Scientist: A tryptophan just after three consecutive aspartates marks this site on our target, a TetR family transcriptional regulator from Actinomycetes.

The target sequence is: MTPTDPGPEATPPPPTRRRPGGRTARIRQQVLDAVVAELGEHGYDGLTTDAVAARAGVHRTTVYRRWGDVGGLLADVLDAASDDDWQPPDTGSLESDLAALNQEIHTALTAQPPIMAALIAASFRSEKAAEAQQRLWEDRYARCEIIVSRAVRHGELPPHTDARQLLIAATAPLYHQLVLLRTTSDPQLPGHAARTAALAAAAGAFAEPPSACSV

The starting minibinder is: GDDGDLDLLDDDEKDQIERIVEKQTRIAKKQAKDPNDREVFELLISYLFKKFRLRFKLSAASVRKILRKHYKDSPIKLEFIEKYAKIFGQ

Computed backbone of the complex, before any changes:
């Protein structure tokens, strides 16, 4: 979209009507694809609104007006990821579901270009990106709670198992190795972390006492 | 009830909310063992409360209003909407 406002003496432009699923959505997708491409090729330090606008074929004033800055662009990439069609694994057991989930995380963190790791790193440099990263983590873990619900239903886990604590325990070793330590990928880690968490869960390590609410 | 935060949603946000509800309902139906799978539908409702409160900064009362309108014909989902409105409301 090209701005056509002629200058300080022009009358205000007429109201612009947005079309759901049409031009506005197409422009958003073009811009977000450009953010991902720029981040993958040039990293966070090379990411600018001007470069994103140029790659997307979108006027820089449109990018500034709608997203504000690099932080707003990153936040919208993260929010778009939280709106995707991804579903957690359903492989027939707790341990195999957690292992499959961990393999997906491992693949995403070791992919080239390393977009997932770059987005995590960017969240330390922008409050908008940090907030969006938190929304993405909440979304992903909330989707994964079905893994734990199925395991309780199947008798693998005690009732009242804290799904969030279990899911974090199963997945945290991947982020520790691949984001914090950044060592050579260990192909056994996805399965080992899943097995460790599943054994602890079956032993009751994540069991909550029944509700203490005095109703 | 005050609808103040709902009145602040623009048309794009309203469309996103509708698409999220529709998509997540389809996902939950595929996950459910039958139409009365309480565990799956509780997860659906809990997910939507967290999503809308975090993504759109809606109050628990506003999320309740949206979800009751969408799920008016589902006693199971309505039960969980009331449960999570109370939980997230205080």
């Amino acid at each position: 979209m090209t701005p056509t406002d002629p200058g300080p003496e022009a009358t205000p432009p007429p109201p612009t009507r947005r079309r759901p699923g049409g031009r506005t959505a197409r422009i958003r997708q073009q811009v977000l694809d450009a953010v991902v491409a720029e981040l993958g090729e040039h990293g966070y330090d090379g990411l600018t609104t001007d470069a994103v606008a140029a790659r997307a074929g979108v006027h820089r004033t449109t990018v500034y007006r709608r997203w504000g800055d690099v932080g707003g662009l990153l936040a919208d990439v993260l929010d778009a990821a939280s709106d995707d069609d991804w579903q957690p694994p359903d492989t027939g057991s707790l341990e195999s579901d957690l292992a499959a989930l961990n393999q997906e995380i491992h693949t995403a963190l070791t992919a080239q270009p390393p977009i997932m790791a770059a987005l995590i790193a960017a969240s330390f440099r922008s409050e908008k990106a940090a907030e969006a990263q938190q929304r993405l983590w909440e979304d992903r873990y909330a989707r994964c709670e079905i893994i734990v619900s199925r395991a309780v239903r199947h008798g693998e886990l005690p009732p009242h198992t804290d799904a969030r604590q279990l899911l974090i325990a199963a997945t945290a070793p991947l982020y520790h190795q691949l984001v914090l330590l950044r060592t050579t990928s260990d192909p056994q880690l996805p399965g080992h972390a899943a097995r460790t968490a599943a054994l602890a869960a079956a032993a009751g390590a994540f069991a909550e006492p029944p509700s203490a609410c005095s109703v | 009830g005050d609808d103040g935060d709902l009145d602040l949603l623009d048309d794009d946000e309203k469309d996103q909310i509708e698409r999220i509800v529709e998509k997540q309902t389809r996902i939950a139906k595929k996950q459910a063992k039958d139409p009365n799978d309480r565990e799956v539908f509780e997860l659906l409702i809990s997910y939507l409360f967290k999503k809308f409160r975090l993504r759109f900064k809606l109050s628990a009362a506003s999320v309740r209003k949206i979800l009751r309108k969408h799920y008016k014909d589902s006693p199971i989902k309505l039960e969980f909407i009331e449960k999570y409105a109370k939980i997230f409301g205080q």

What kind of evidence do we have?

Colleague: Every structure and binding effect here is computed, and none is measured. Each step mutates the best binder so far, called the reference, and is compared with it.

Scientist: What do I27V in helix 2 and R55A in helix 3 do?

Colleague: Predicted affinity decreases. Valine still rests against target Q87, but alanine gives up the arginine's salt bridges to target D79 and D83. That loss seems the likelier cause, though the mutations aren't separated.

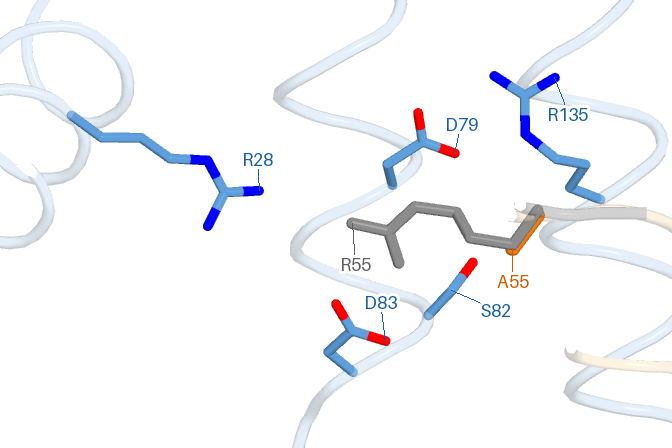
Binder R55A is shown near target R28, D79 and D83, with the old side chain gray, the new one orange and target residues blue. Each close-up shows one of several predicted models, with close polar atoms joined by dashes; the discussion ignores those that don't recur across predictions.

Scientist: What about K23R in helix 2 with K57G in a loop?

Colleague: The modelled interface improves, and this becomes the reference. Arginine keeps the lysine's salt bridge to target D85 and lies against D83 and D84 instead of hydrogen-bonding to their backbone. Binder R26 and I27 also gain contacts with target D85, while binder K51 loses its bridge to target D83. Position 57 makes no lasting contact, so fuller engagement of the acidic loop may explain the gain.

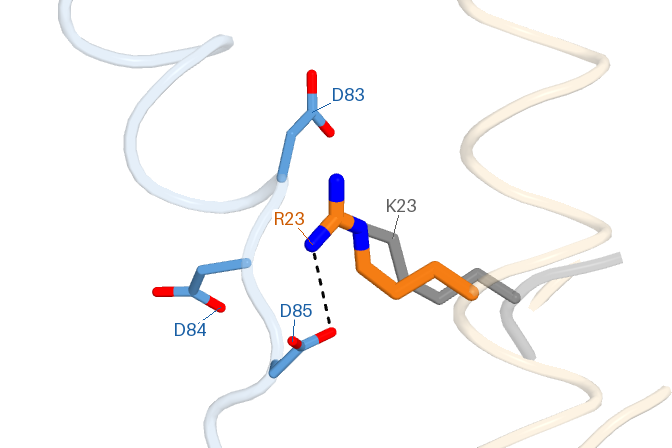
Binder K23R appears beside target D83, D84 and D85.

Scientist: And E39R with L43M, both in helix 3?

Colleague: They are predicted to be very harmful. In the reference, E39 hydrogen-bonds to target S149 and pairs with target R153, while L43 nestles against target E145 and I146. The variant can't be placed reliably, so repulsion between the new arginine and target R153 is only an inference.

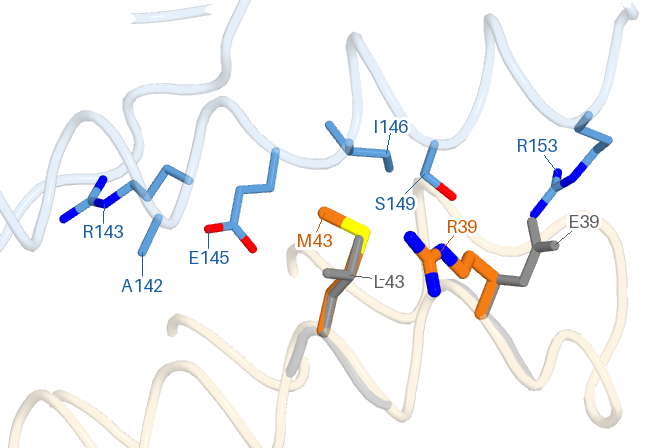
Binder L43M and E39R are overlaid on the reference pose near target E145, I146, S149 and R153.

Scientist: How do R19H, E39Y and L54K fare?

Colleague: They are far inferior by the score. Binder position 19, in helix 2, only grazes the target either way. Tyrosine touches target R153 but lacks the glutamate's complementary charge. In helix 3, leucine's packing against target R135 and E138 dwindles to a faint lysine contact with R135.

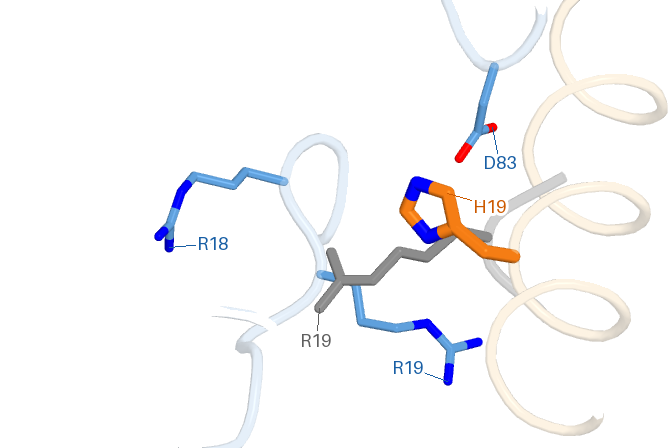
Binder R19H is drawn with target R18, R19 and D83.

Scientist: What happens with D37N, E39Q and R55E?

Colleague: Predicted affinity decreases sharply, and no dependable pose emerges. The amides neutralize binder loop residue D37 and nearby E39, both partners of target R153. Position 55 turns negative where the reference pairs it with target D76 and D79. Charge matching probably suffers in both places.

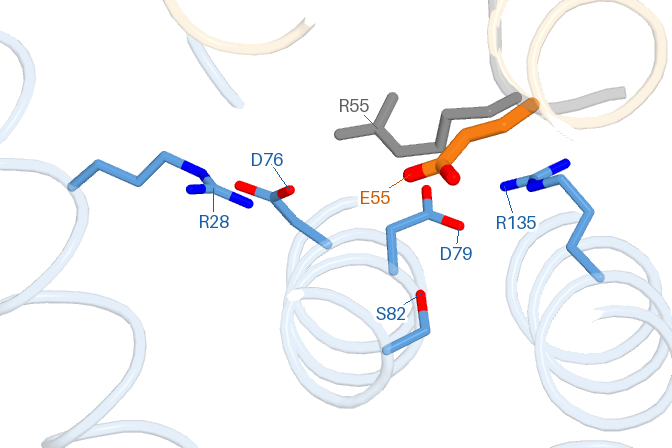
Binder R55E is superimposed on the reference pose near target R28, D76 and D79.

Scientist: Suppose the step is Q16K in helix 2 and K50L in helix 3?

Colleague: The modelled interface deteriorates greatly, leaving the binder's placement uncertain. Its Q16 only brushes target R28, whereas its K50 bridges target E138 and E145. Leucine cannot pair with those glutamates, which may be the main cost.

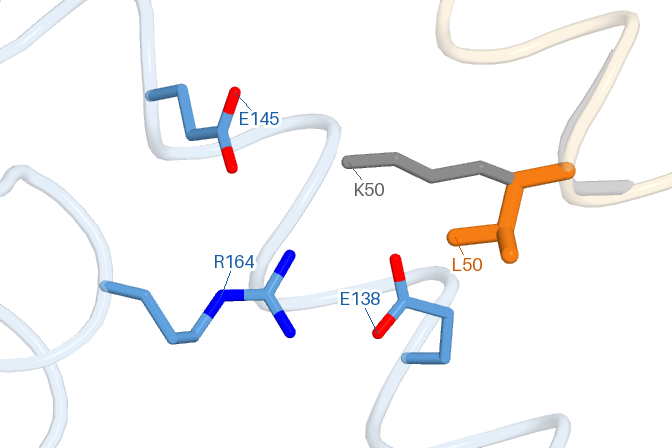
Binder K50L is laid onto the reference pose beside target E138, E145 and R164.

Scientist: What comes of K30R, Y47I and K51R?

Colleague: Together they are predicted to be strongly harmful. In helix 3, isoleucine still meets target A142 and R143 but loses the tyrosine's packing and hydrogen bond with D139. Binder R51 keeps the lysine's bridge to target D139, yet approaches the target's positive R143. Binder D37 also loses target R153. A new hydrogen bond from R30, in binder helix 2, to target Q87 apparently doesn't compensate.

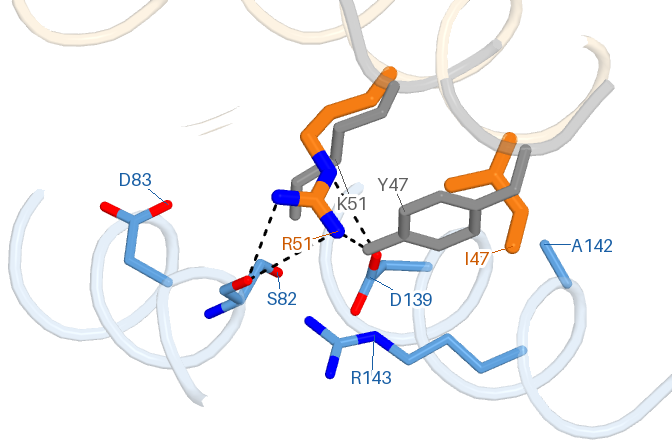
Binder Y47I and K51R are shown with target S82, D139, A142 and R143.

Scientist: And Q16R, K50R and K77L?

Colleague: Predicted affinity is about unchanged, so the reference stays. Binder R50 preserves the bridges to target E138 and E145, suggesting that either positive side chain serves. Binder R16 leans on the target's like-charged R28, and position 77, in helix 5, has no stable contact. Around the target's acidic loop, some contacts form and others vanish.

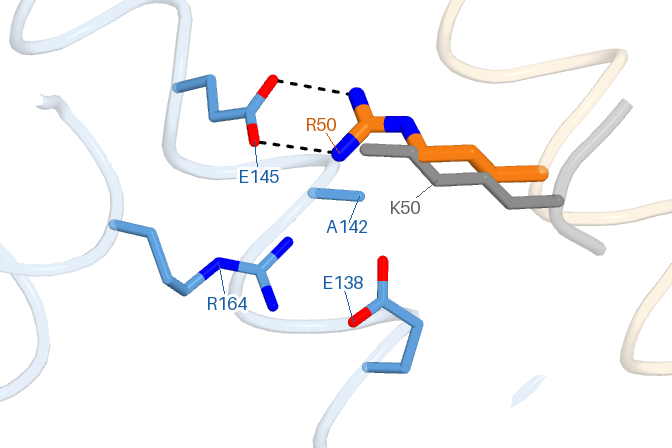
Binder K50R appears among target E138, A142, E145 and R164.

Scientist: What about Q31T in helix 2 with L43G?

Colleague: That pair is much inferior by the score, with no trustworthy pose. Both original side chains lie against target I146. Shortening them plausibly uncovers that hydrophobic spot, and glycine may also loosen helix 3.

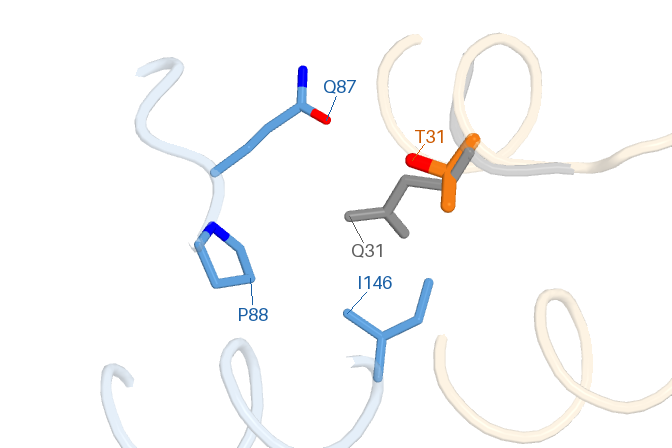
Binder Q31T is overlaid on the reference pose near target Q87, P88 and I146.

Scientist: How does the binder respond to R26M, Q31L and K50G?

Colleague: Its predicted affinity decreases steeply. The new contacts are unclear, but methionine can't reproduce the salt bridge to target D85, nor glycine those to target E138 and E145. Any effect of leucine near target I146 is masked.

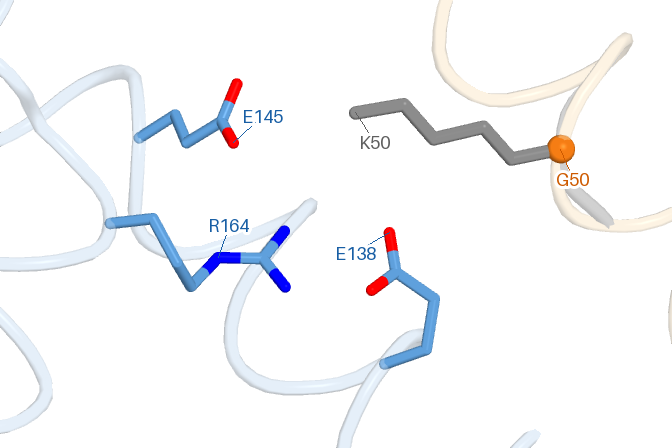
Binder K50G is placed on the reference pose with target E138, E145 and R164.

Scientist: Take I27V, K33M and R55P. What follows?

Colleague: The modelled interface deteriorates severely, and the pose is unresolved. Proline removes the charge facing target D76 and D79 and may distort helix 3. Valine trims a side chain touching target D85 and Q87. Methionine removes a positive loop charge near target R153, but any benefit is hidden.

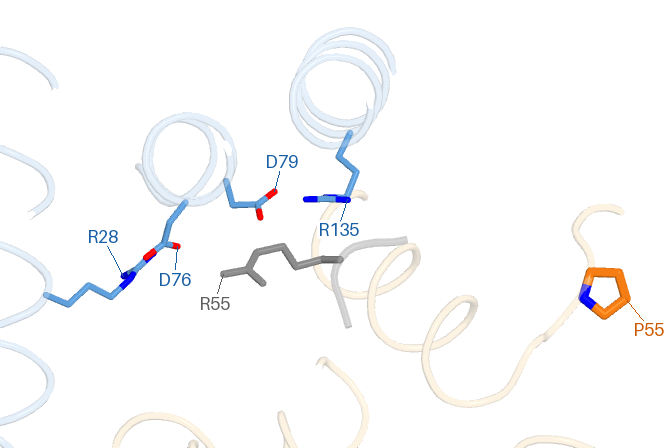
Binder R55P is superimposed on the reference pose near target R28, D76, D79 and R135.

Scientist: What of K30R, K51I and L54K?

Colleague: The combination is predicted to be highly harmful and yields no reliable placement. Isoleucine can't supply the lysine's hydrogen bond to target S82 or its bridge to D139. L54K again brings positive charge toward target R135, another possible penalty.

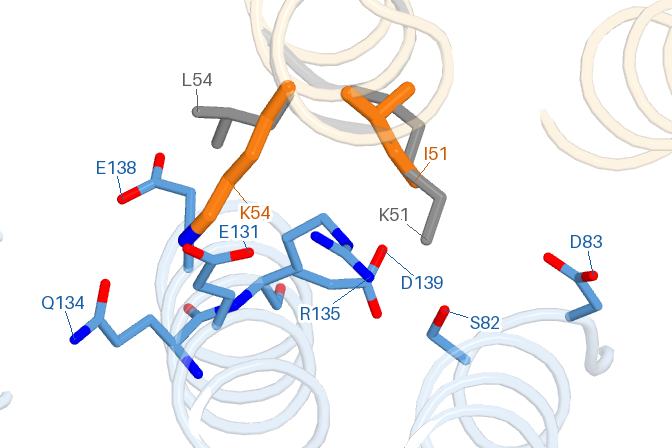
Binder L54K and K51I are laid onto the reference pose beside target S82, R135, E138 and D139.

Scientist: And R23I, Q24N and R55A?

Colleague: Predicted affinity decreases greatly, and the variant's contacts can't be assigned. Binder Q24, in helix 2, only skims target D84 and R143. Losing the arginines probably matters more, since position 23 pairs with target D85, and position 55 with target D76 and D79.

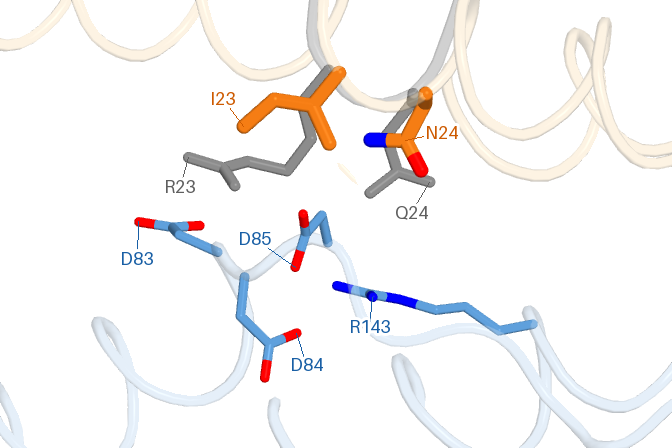
Binder R23I and Q24N are drawn with target D83, D84, D85 and R143.

Scientist: What do K33A, K50R and R64K do?

Colleague: They are superior by the score and enter the reference. Alanine removes the lysine's positive charge beside target R153, binder R50 retains the glutamate bridges, and position 64, in helix 4, makes no persistent contact. Binder R23, however, loses its bridge to target D85 and nears target R143. Since K50R also occurs in a neutral step, reduced repulsion at position 33 is a reasonable explanation, though no variant isolates it.

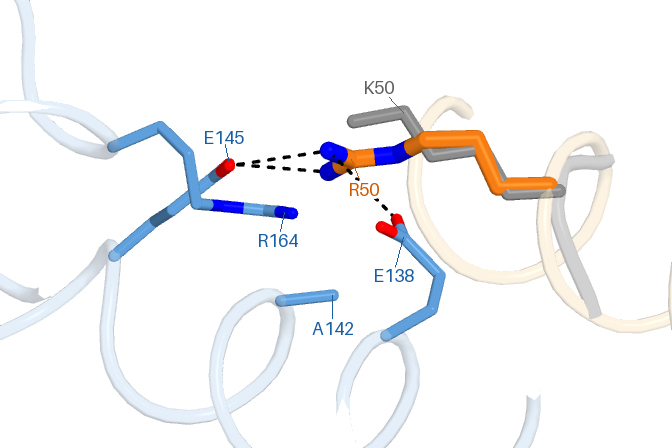
Binder K50R is shown beside target E138, A142, E145 and R164.

Scientist: How about K29E in helix 2 and S74N in a loop?

Colleague: They are predicted to be harmless but bring no clear gain, so neither is kept. Neither position steadily touches the target, before or after.

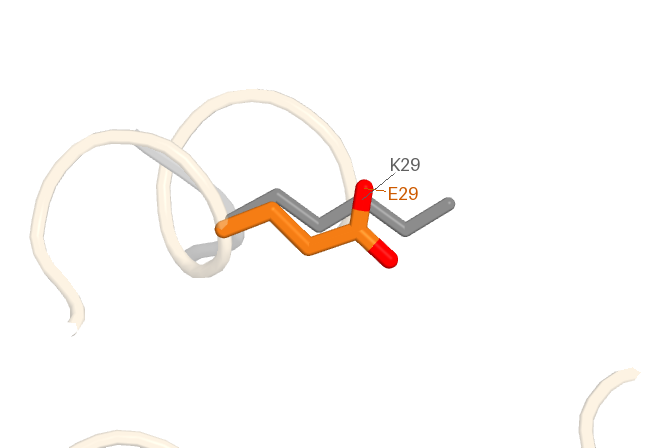
Binder K29E is shown with no target residue close enough to draw.

Scientist: Which design is best overall?

Colleague: The one carrying K23R, K33A, K50R, K57G and R64K. It is far superior to the start by the score, and its interface is predicted with confidence.

Its sequence is: GDDGDLDLLDDDEKDQIERIVERQTRIAKKQAADPNDREVFELLISYLFRKFRLRFGLSAASVKKILRKHYKDSPIKLEFIEKYAKIFGQ

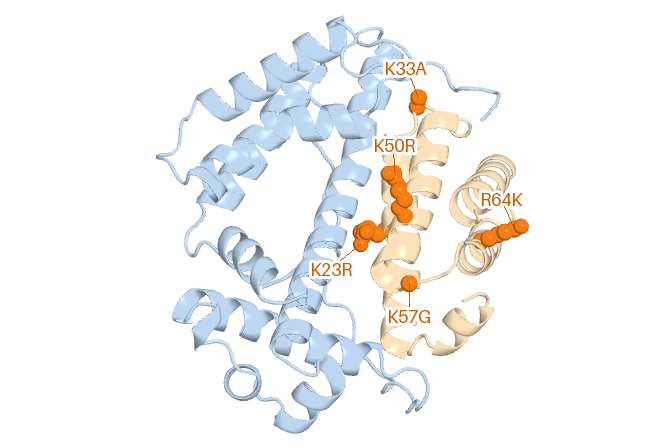
The whole final complex shows the target in pale blue, the binder in pale orange and side chains differing from the start as orange spheres.

Scientist: So what does this target want from a binder?

Colleague: The predictions favor matching local charges around a packed center, although grouped mutations leave individual roles inferred. On binder helix 3, that means lysine or arginine at 50 for target E138 and E145, lysine at 51 for target S82 and D139, and arginine at 55 for target D76 and D79. Binder L43, Y47 and L54 supply packing, with the tyrosine also hydrogen-bonding to target D139.

On helix 2, they favor arginines at 23 and 26 along the target's acidic loop, with binder I27 and Q31 against target Q87. Target R153 calls for the opposite charge: acidic binder residues at 37 and 39, and probably a small neutral one at 33. The predictions argue against neutralizing or reversing these salt bridges, shrinking or charging the packing residues, and putting glycine or proline into helix 3.